Side-chain swaps in a minibinder against a P27 family phage terminase small subunit

The target was the P27 family phage terminase small subunit from Bacillaceae.

Target sequence: MKAPEHFDETAIRYFDYVVEELEKIGKLDPTNQIIIERLSFNLATIEACERELFQDGYTVMGPHGKKEHPSVSTAMKSQAKIIESFKLLGLDAAQRFKEEQAKPEDVSDDPLLKLLGRV

Starting minibinder: SRKFRIGFSFELEIAKPEDALYIAEKILDNLPEDVEVLGAFDKPFEDPDALLVLRSRNGKSRVYRDGRLVVKEAPSPGEAYLAVFRIFLILARQ

Modelled complex:
């Protein structure tokens, strides 16, 4: 799976990282290409917003007075899209898996687990 | 120190409090090679409510007794989200 040709170096790095990690656990699915692209782009976008806000500060002078720097809104939107992309990649499956595993056997009868005191 | 704050909170509820120990144990049992354990369960001297404290190149991740996942000390906002991503991948196995 390859990053789009128009991605910059940062977005390609994030794309390759995500692909590699999904591949390690056997969850790399070619039908998720677009979701991985969107995730990687938004990771790169939030870093770019950090640079601009560091250089320019959080406000700028507009034609009608002082206003919020556009990168603040862009960063918040990118953050929301990153979290959405995690869900679309099946990371909500951790919650479903936990619900299946969390029909827990009561381990209070195991003397060693009681001594550990963390169940 | 950083001058930039996007306001992303990495305090995600990943479990109910009664399940936090099981989740922390699952993460600990399936750690990638490049993740260091700084503290687990009975050594909470830095943060008394933490069950698990991990360090990687993506930052420092903490799993709390109340079921929260918190990431700090990431090199960038993108890396902080990758730290969360890696934890979710561990939990999504099986």
């Amino acid at each position: 799976m390859k990053a789009p040709e128009h991605f910059d170096e940062t977005a390609i790095r994030y794309f390759d990282y995500v692909v590699e990690e999904l591949e390690k656990i056997g969850k790399l699915d070619p039908t998720n290409q677009i979701i991985i692209e969107r995730l990687s782009f938004n990771l790169a976008t939030i870093e770019a917003c950090e640079r601009e806000l560091f250089q320019d500060g959080y406000t700028v002078m507009g034609p009608h007075g002082k206003k919020e720097h556009p990168s603040v809104s862009t960063a918040m939107k990118s953050q929301a899209k990153i979290i959405e992309s995690f869900k679309l990649l099946g990371l909500d499956a951790a919650q479903r898996f936990k619900e299946e595993q969390a029909k827990p056997e009561d381990v209070s009868d195991d003397p060693l687990l009681k001594l550990l005191g963390r169940v | 120190s950083r001058k930039f704050r996007i306001g992303f909170s990495f305090e995600l509820e990943i479990a109910k409090p009664e399940d936090a120990l099981y989740i922390a144990e699952k993460i600990l049992d399936n750690l990638p090679e490049d993740v260091e354990v700084l503290g687990a369960f009975d050594k909470p001297f830095e943060d008394p409510d933490a069950l698990l404290v991990l360090r990687s190149r993506n930052g420092k991740s903490r799993v709390y007794r109340d079921g929260r996942l918190v990431v700090k000390e990431a090199p960038s906002p993108g890396e902080a989200y990758l730290a969360v991503f890696r934890i979710f991948l561990i939990l999504a196995r099986q």

All structures and binding outcomes here were computed by a predictive model, and none was measured experimentally.

Round 1, Ala92Ser, scored level with the template, meaning the best design so far, here the starting one. Ala92, in the binder's second helix, had only grazed target Lys27, Gly90 and Leu91. Serine settled against Leu91, but the binder shifted and its first helix lost contacts through Tyr22 and Lys26. The swap was not kept.

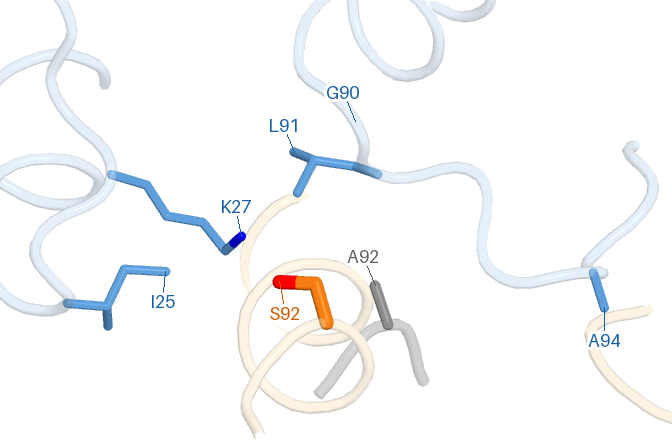
Ala92Ser near target Ile25, Lys27 and Leu91, with the old side chain gray, the new one orange and target residues blue. In every panel, a dashed line is a polar contact in that particular model; the description keeps to bonds found in a majority of the models.

In round 2, Tyr22Lys made no real difference in silico and was dropped. The first-helix tyrosine had rested on target Gln101, whereas lysine found no lasting partner, suggesting that this contact contributed little.

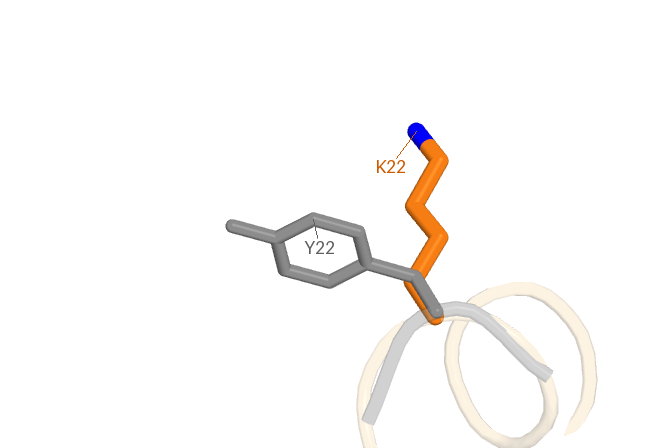
Tyr22Lys, with the old binder superposed on the new pose.

Round 3 combined Ile6Tyr + Leu21Trp + Arg86Met and tied with the template, which stayed. Binder loop position 6 lost target Ala75, second-helix position 86 lost target Tyr17, and first-helix position 21 had no stable contact either way. Both lost contacts appeared dispensable.

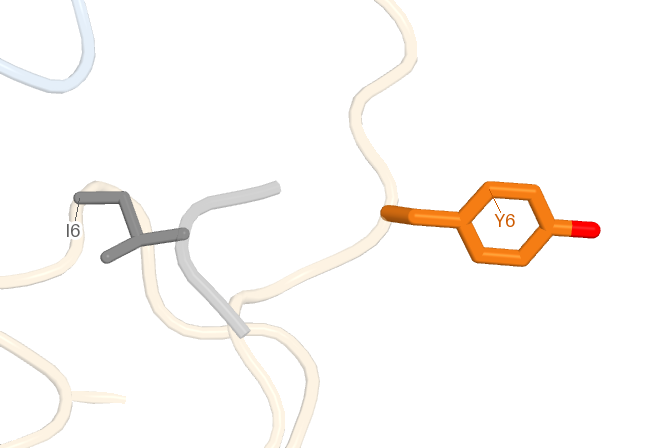
Ile6Tyr, with the old binder superposed on the new pose.

Round 4, Asp19Trp + Ser76Arg + Leu82Ala, was predicted to destabilize the complex and was rejected. The variant could not be placed reliably, leaving only the old contacts as clues. Binder Asp19 had formed a salt bridge with target Lys98, Ser76 had hydrogen-bonded to target Glu47, and Leu82 had leaned on target Tyr14 and Tyr17. Disturbing any of these could have mattered.

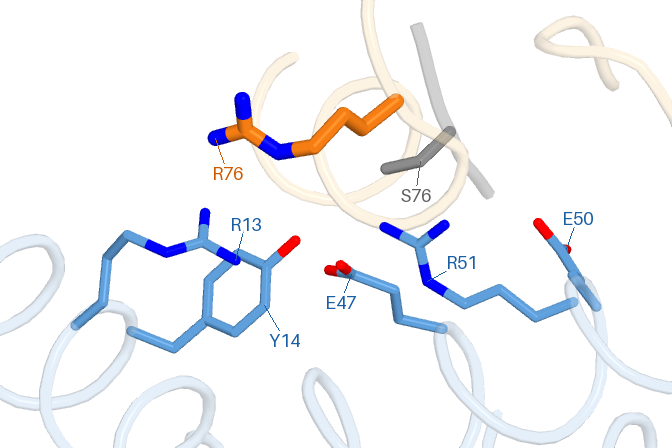
Ser76Arg with target Arg13, Tyr14, Glu47 and Glu50.

With Ser9Lys + Arg86Val + Leu89Ile in round 5, the modelled interface held steady, and the template was retained. On the second helix, valine still reached target Tyr17, and isoleucine kept leucine's contacts with target Glu21, Ile25 and Leu91, as befits a similar aliphatic side chain. Binder loop position 9 remained unengaged.

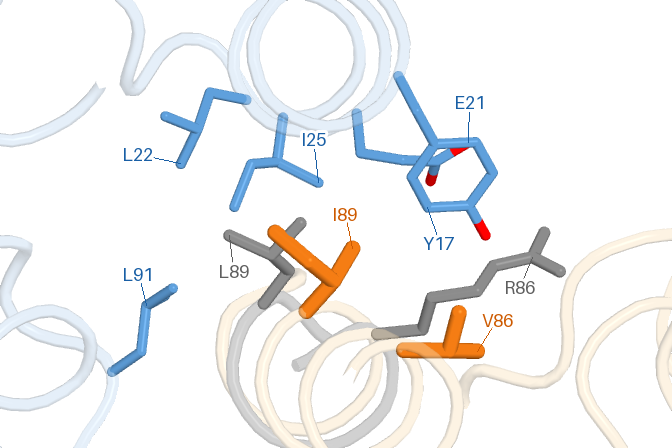
Leu89Ile + Arg86Val with target Tyr17, Glu21, Ile25 and Leu91.

Round 6, Gly7Ser + Arg65Ile + Phe85Arg, scored far below the template and was discarded, with no dependable binding arrangement. The two loop positions had lacked stable contacts, but binder Phe85 had sat among target Val18, Glu21, Leu22, Phe86 and Leu91. Putting a charge into that mostly hydrophobic pocket was the likeliest problem, although the swap was not tested alone.

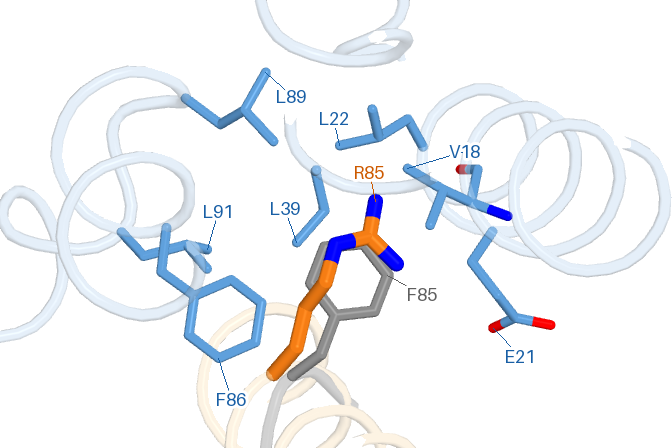
Phe85Arg overlaid on the earlier pose, among target Val18, Leu22, Phe86 and Leu91.

In round 7, Ser76Asp + Leu82Tyr + Val84Met underperformed in silico and was dropped. Its placement was uncertain. Aspartate may have been repelled by target Glu47, the serine's hydrogen-bond partner. The larger helix residues may also have crowded target Tyr14 and Tyr17, where Leu82 had fitted, or target Phe86, where Val84 had.

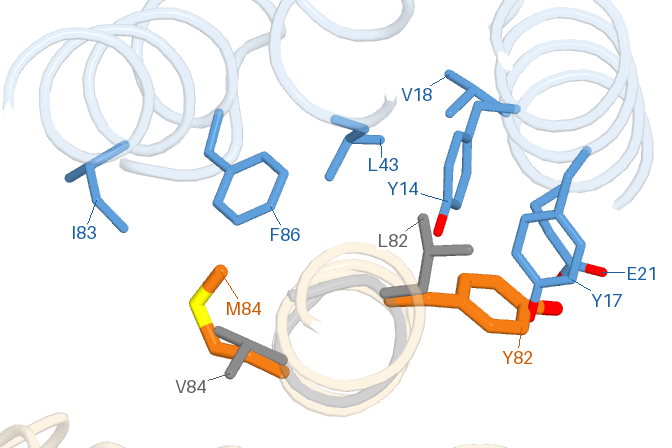
Leu82Tyr + Val84Met overlaid on the earlier pose, with target Tyr14, Tyr17 and Phe86.

Round 8 brought Ile14Val + Leu89Phe + Ala92Leu, and the modelled interface deteriorated, so the template stayed. No trustworthy pose emerged. Binder Leu89 had fitted against target Glu21, Ile25 and Leu91, where a rigid ring may have been too bulky. The enlarged binder residue 92, a helical turn away, could have added to this, while loop residue Ile14 had held no stable contact.

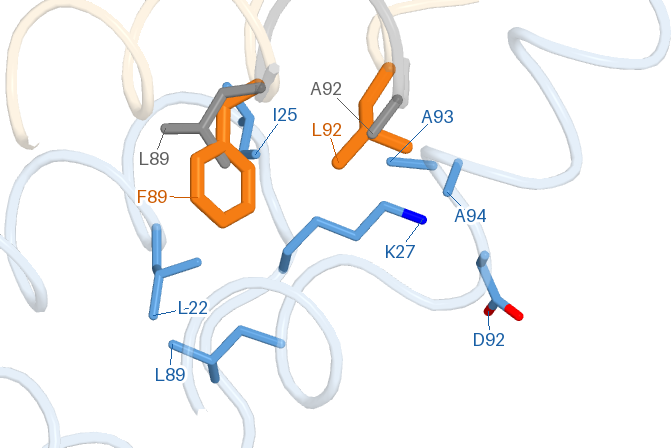
Leu89Phe + Ala92Leu with target Leu22, Ile25, Lys27 and Ala93.

Round 9, Tyr22Val + Leu82Lys + Ala92Ile, scored about even and was not adopted. Val22 met target Phe97 instead of Gln101, and Ile92 engaged target Ile25, Lys27 and Ala93. Lys82 lost target Tyr14 but held Tyr17, plausibly through its long hydrocarbon stem, while binder Asn58 lost its hydrogen bond to Tyr17. Gains and losses may have cancelled.

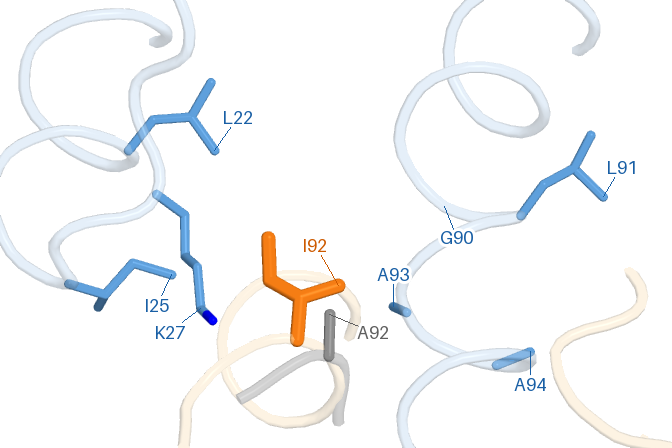
Ala92Ile with target Ile25, Lys27 and Ala93.

Phe8Met + Leu82Asp + Leu89Tyr, in round 10, was predicted to destabilize the complex severely and was rejected. With no reliable pose, two explanations seemed reasonable. A short, charged aspartate could hardly replace leucine against target Tyr14 and Tyr17, and tyrosine again put a ring at binder position 89. Binder Phe8 had lacked a regular partner.

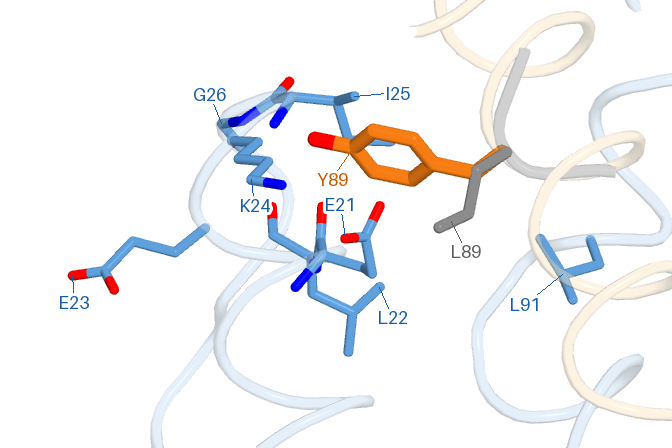
Leu89Tyr overlaid on the earlier pose, with target Glu21, Ile25 and Leu91.

Round 11, Pro77Ala, outperformed the template in silico and replaced it. At the start of the second helix, alanine kept proline's contacts with target Ile46 and Glu50 and added a backbone hydrogen bond to Glu50. Proline has no amide hydrogen to donate, so freeing that group for the carboxylate probably explained the gain.

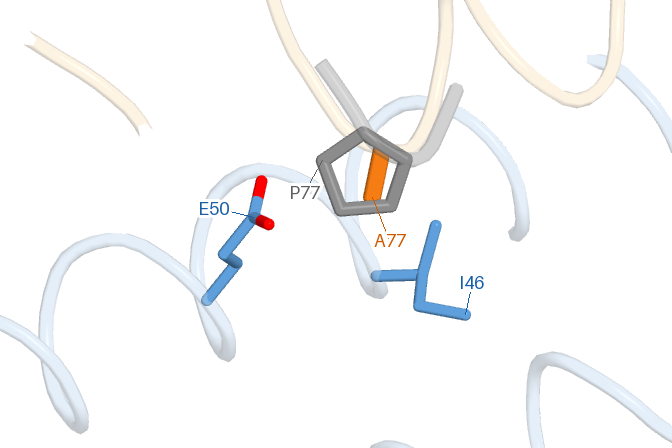
Pro77Ala with target Ile46 and Glu50.

In round 12, Phe4Trp + Phe8Leu + Gly78Ala scored alongside the new template and was left out. Binder Trp4 gained target Phe54, and Ala78 nestled against target Tyr14. However, binder position 8 lost the contact it had by then made with target Ile46, and binder Asn58 and Ser76 lost their hydrogen bonds to the target, perhaps offsetting the new packing.

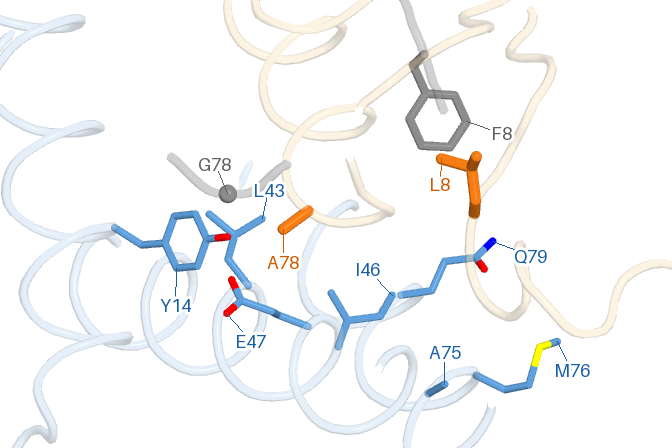
Gly78Ala + Phe8Leu with target Tyr14, Leu43, Ile46 and Glu47.

Round 13 brought Phe8Pro + Tyr81Phe + Arg93Gln, and the modelled interface improved, making this the template. Binder position 81 gave up its hydrogen bond to target Gln79, but its ring stayed against target Leu43, Gln79 and Ile82 and traded Phe86 for Ile46 and Ile83. That largely nonpolar site may have preferred a ring without a hydroxyl. In the loops, Gln93 sat more firmly on target Ile25, while Pro8 left target Ile46 and only brushed Glu50. No single swap could be credited.

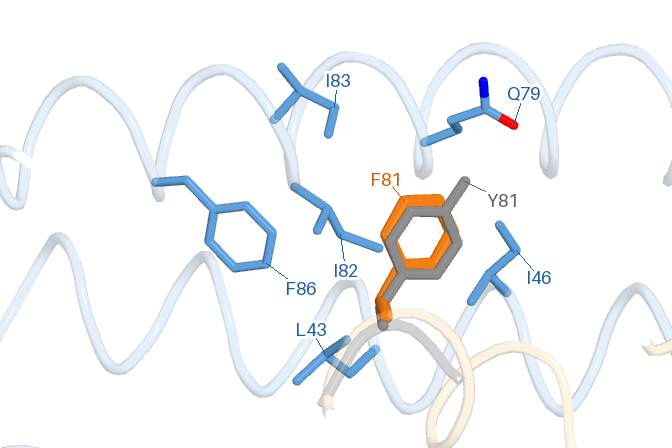
Tyr81Phe with target Leu43, Ile46, Gln79 and Ile82.

Round 14, Ile6Asn + Ala77Arg + Leu89Phe, scored far below the template and was discarded. The binder could not be positioned with confidence. Arginine may have been too long and polar for alanine's place against target Ile46, despite the neighbouring Glu50, and binder position 89 again carried a ring. Binder Ile6 had made only glancing contacts.

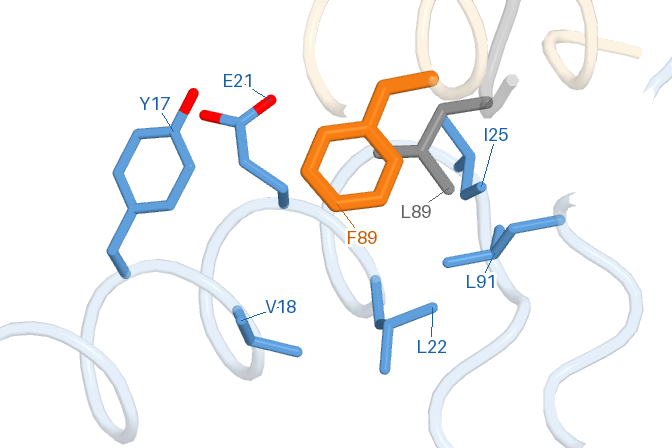
Leu89Phe with target Glu21, Leu22, Ile25 and Leu91.

Round 15 repeated Ala92Ser on the current template, with a neutral predicted effect, and it was not kept. Serine gained a backbone hydrogen bond with target Arg96, as did binder Gly7 with target Glu50, but binder Glu79 lost its salt bridge to target Arg13, possibly an even trade.

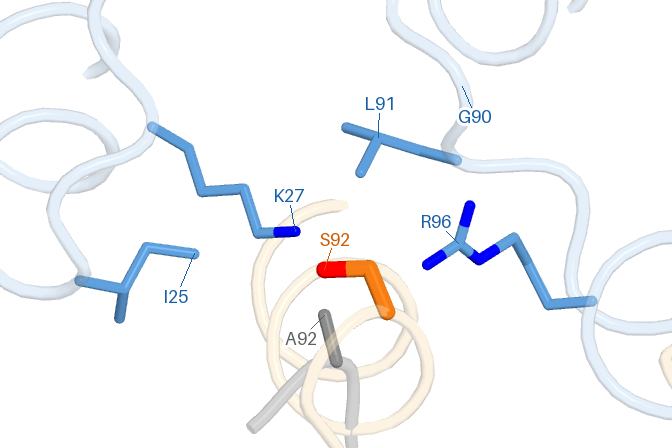
Ala92Ser with target Lys27, Leu91 and Arg96.

In round 16, Ile6Met + Phe85Asp + Ala92Glu underperformed badly in silico and was rejected, yielding no credible pose. Binder positions 6 and 92 had only skimmed the target, whereas Phe85 had filled the pocket lined by target Val18, Leu22, Phe86 and Leu91. Both charges at position 85 had now accompanied large losses, pointing to a need for hydrophobic bulk.

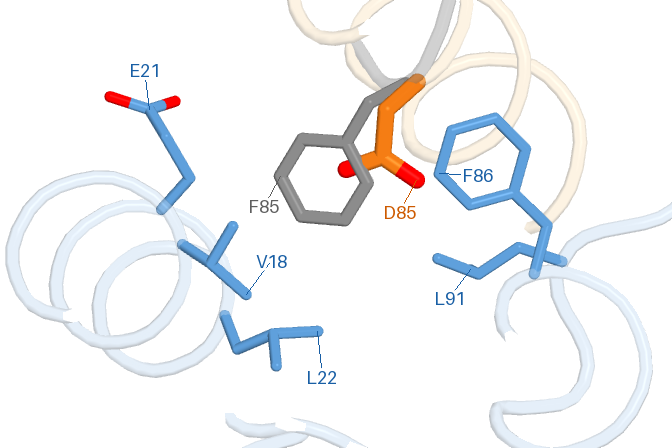
Phe85Asp overlaid on the earlier pose, among target Val18, Glu21, Leu22 and Phe86.

Round 17, Arg5Phe + Ala77Ile + Leu82Met, was predicted to stabilize the complex and became the template. Ile77 kept alanine's contacts and backbone hydrogen bond while also reaching target Leu112. Flexible Met82 stayed on target Tyr14 and Tyr17 and exchanged Leu43 for Val18, and loop residue Phe5 just grazed target Phe54. Better hydrophobic fit along the helix was a plausible cause, though the swaps were not separated.

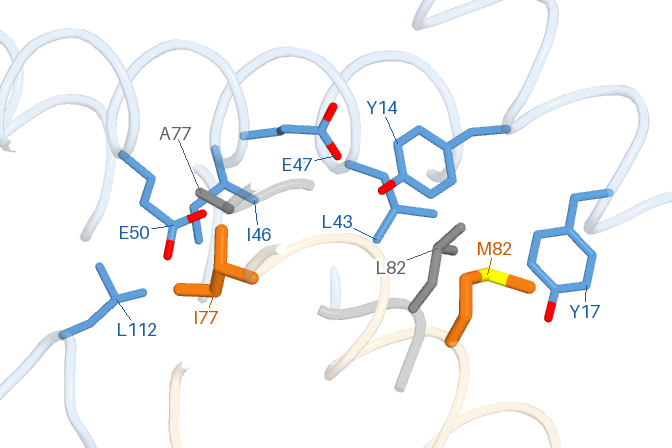
Leu82Met + Ala77Ile with target Tyr14, Tyr17, Ile46, Glu50 and Leu112.

With Glu11Val + Met82Pro + Phe88Tyr in round 18, the modelled interface deteriorated, and the template stayed. Proline, which tends to distort helices, lost target Tyr14 and Val18 and scarcely reached Tyr17. Binder Asn58 and Ser76 also lost their hydrogen bonds to those tyrosines. Tyr88 kept target Phe86 but replaced packing against Leu91 with a hydrogen bond to its backbone, and binder strand position 11 remained unengaged. Proline was the main suspect.

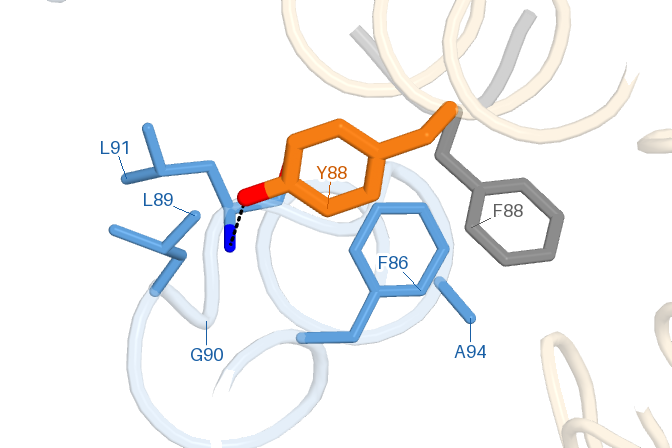
Phe88Tyr with target Phe86, Gly90 and Leu91.

The best design overall was that of round 17, which scored far above the start and had a confidently predicted interface. It carried Arg5Phe + Phe8Pro + Pro77Ile + Tyr81Phe + Leu82Met + Arg93Gln.

Final minibinder: SRKFFIGPSFELEIAKPEDALYIAEKILDNLPEDVEVLGAFDKPFEDPDALLVLRSRNGKSRVYRDGRLVVKEAPSIGEAFMAVFRIFLILAQQ

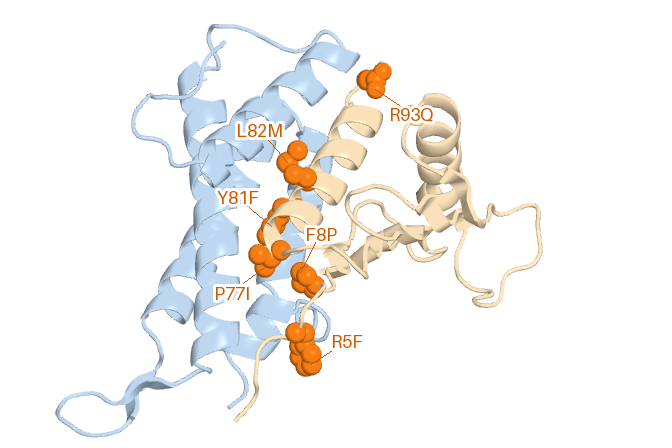
The final complex, with the target pale blue, the binder pale orange and side chains that differ from the start as orange spheres.

Against this target, the predictions favored a hydrophobic face on the binder's second helix. Phe85 sat among target Val18, Leu22, Leu39, Phe86 and Leu91, and Phe81 against target Leu43, Gln79, Ile82 and Phe86, with binder Val84 and Phe88 also covering Phe86. Binder position 77 did best with a nonpolar residue whose backbone could bond to target Glu50, position 82 with a long, flexible chain such as methionine or leucine against target Tyr14 and Tyr17, and position 89 with leucine or isoleucine. Around this core, binder Asn58 and Ser76 hydrogen-bonded to those tyrosines, Ser76 also to target Glu47, and binder Glu79 paired with target Arg13.

The predictions disfavored charge at binder position 85, aromatic rings at 89, proline or arginine at 77, charged replacements for Ser76, and alanine, aspartate, tyrosine or proline at 82. Apart from proline at 77, these warnings came from combined swaps, so they remain inferences about the individual residues.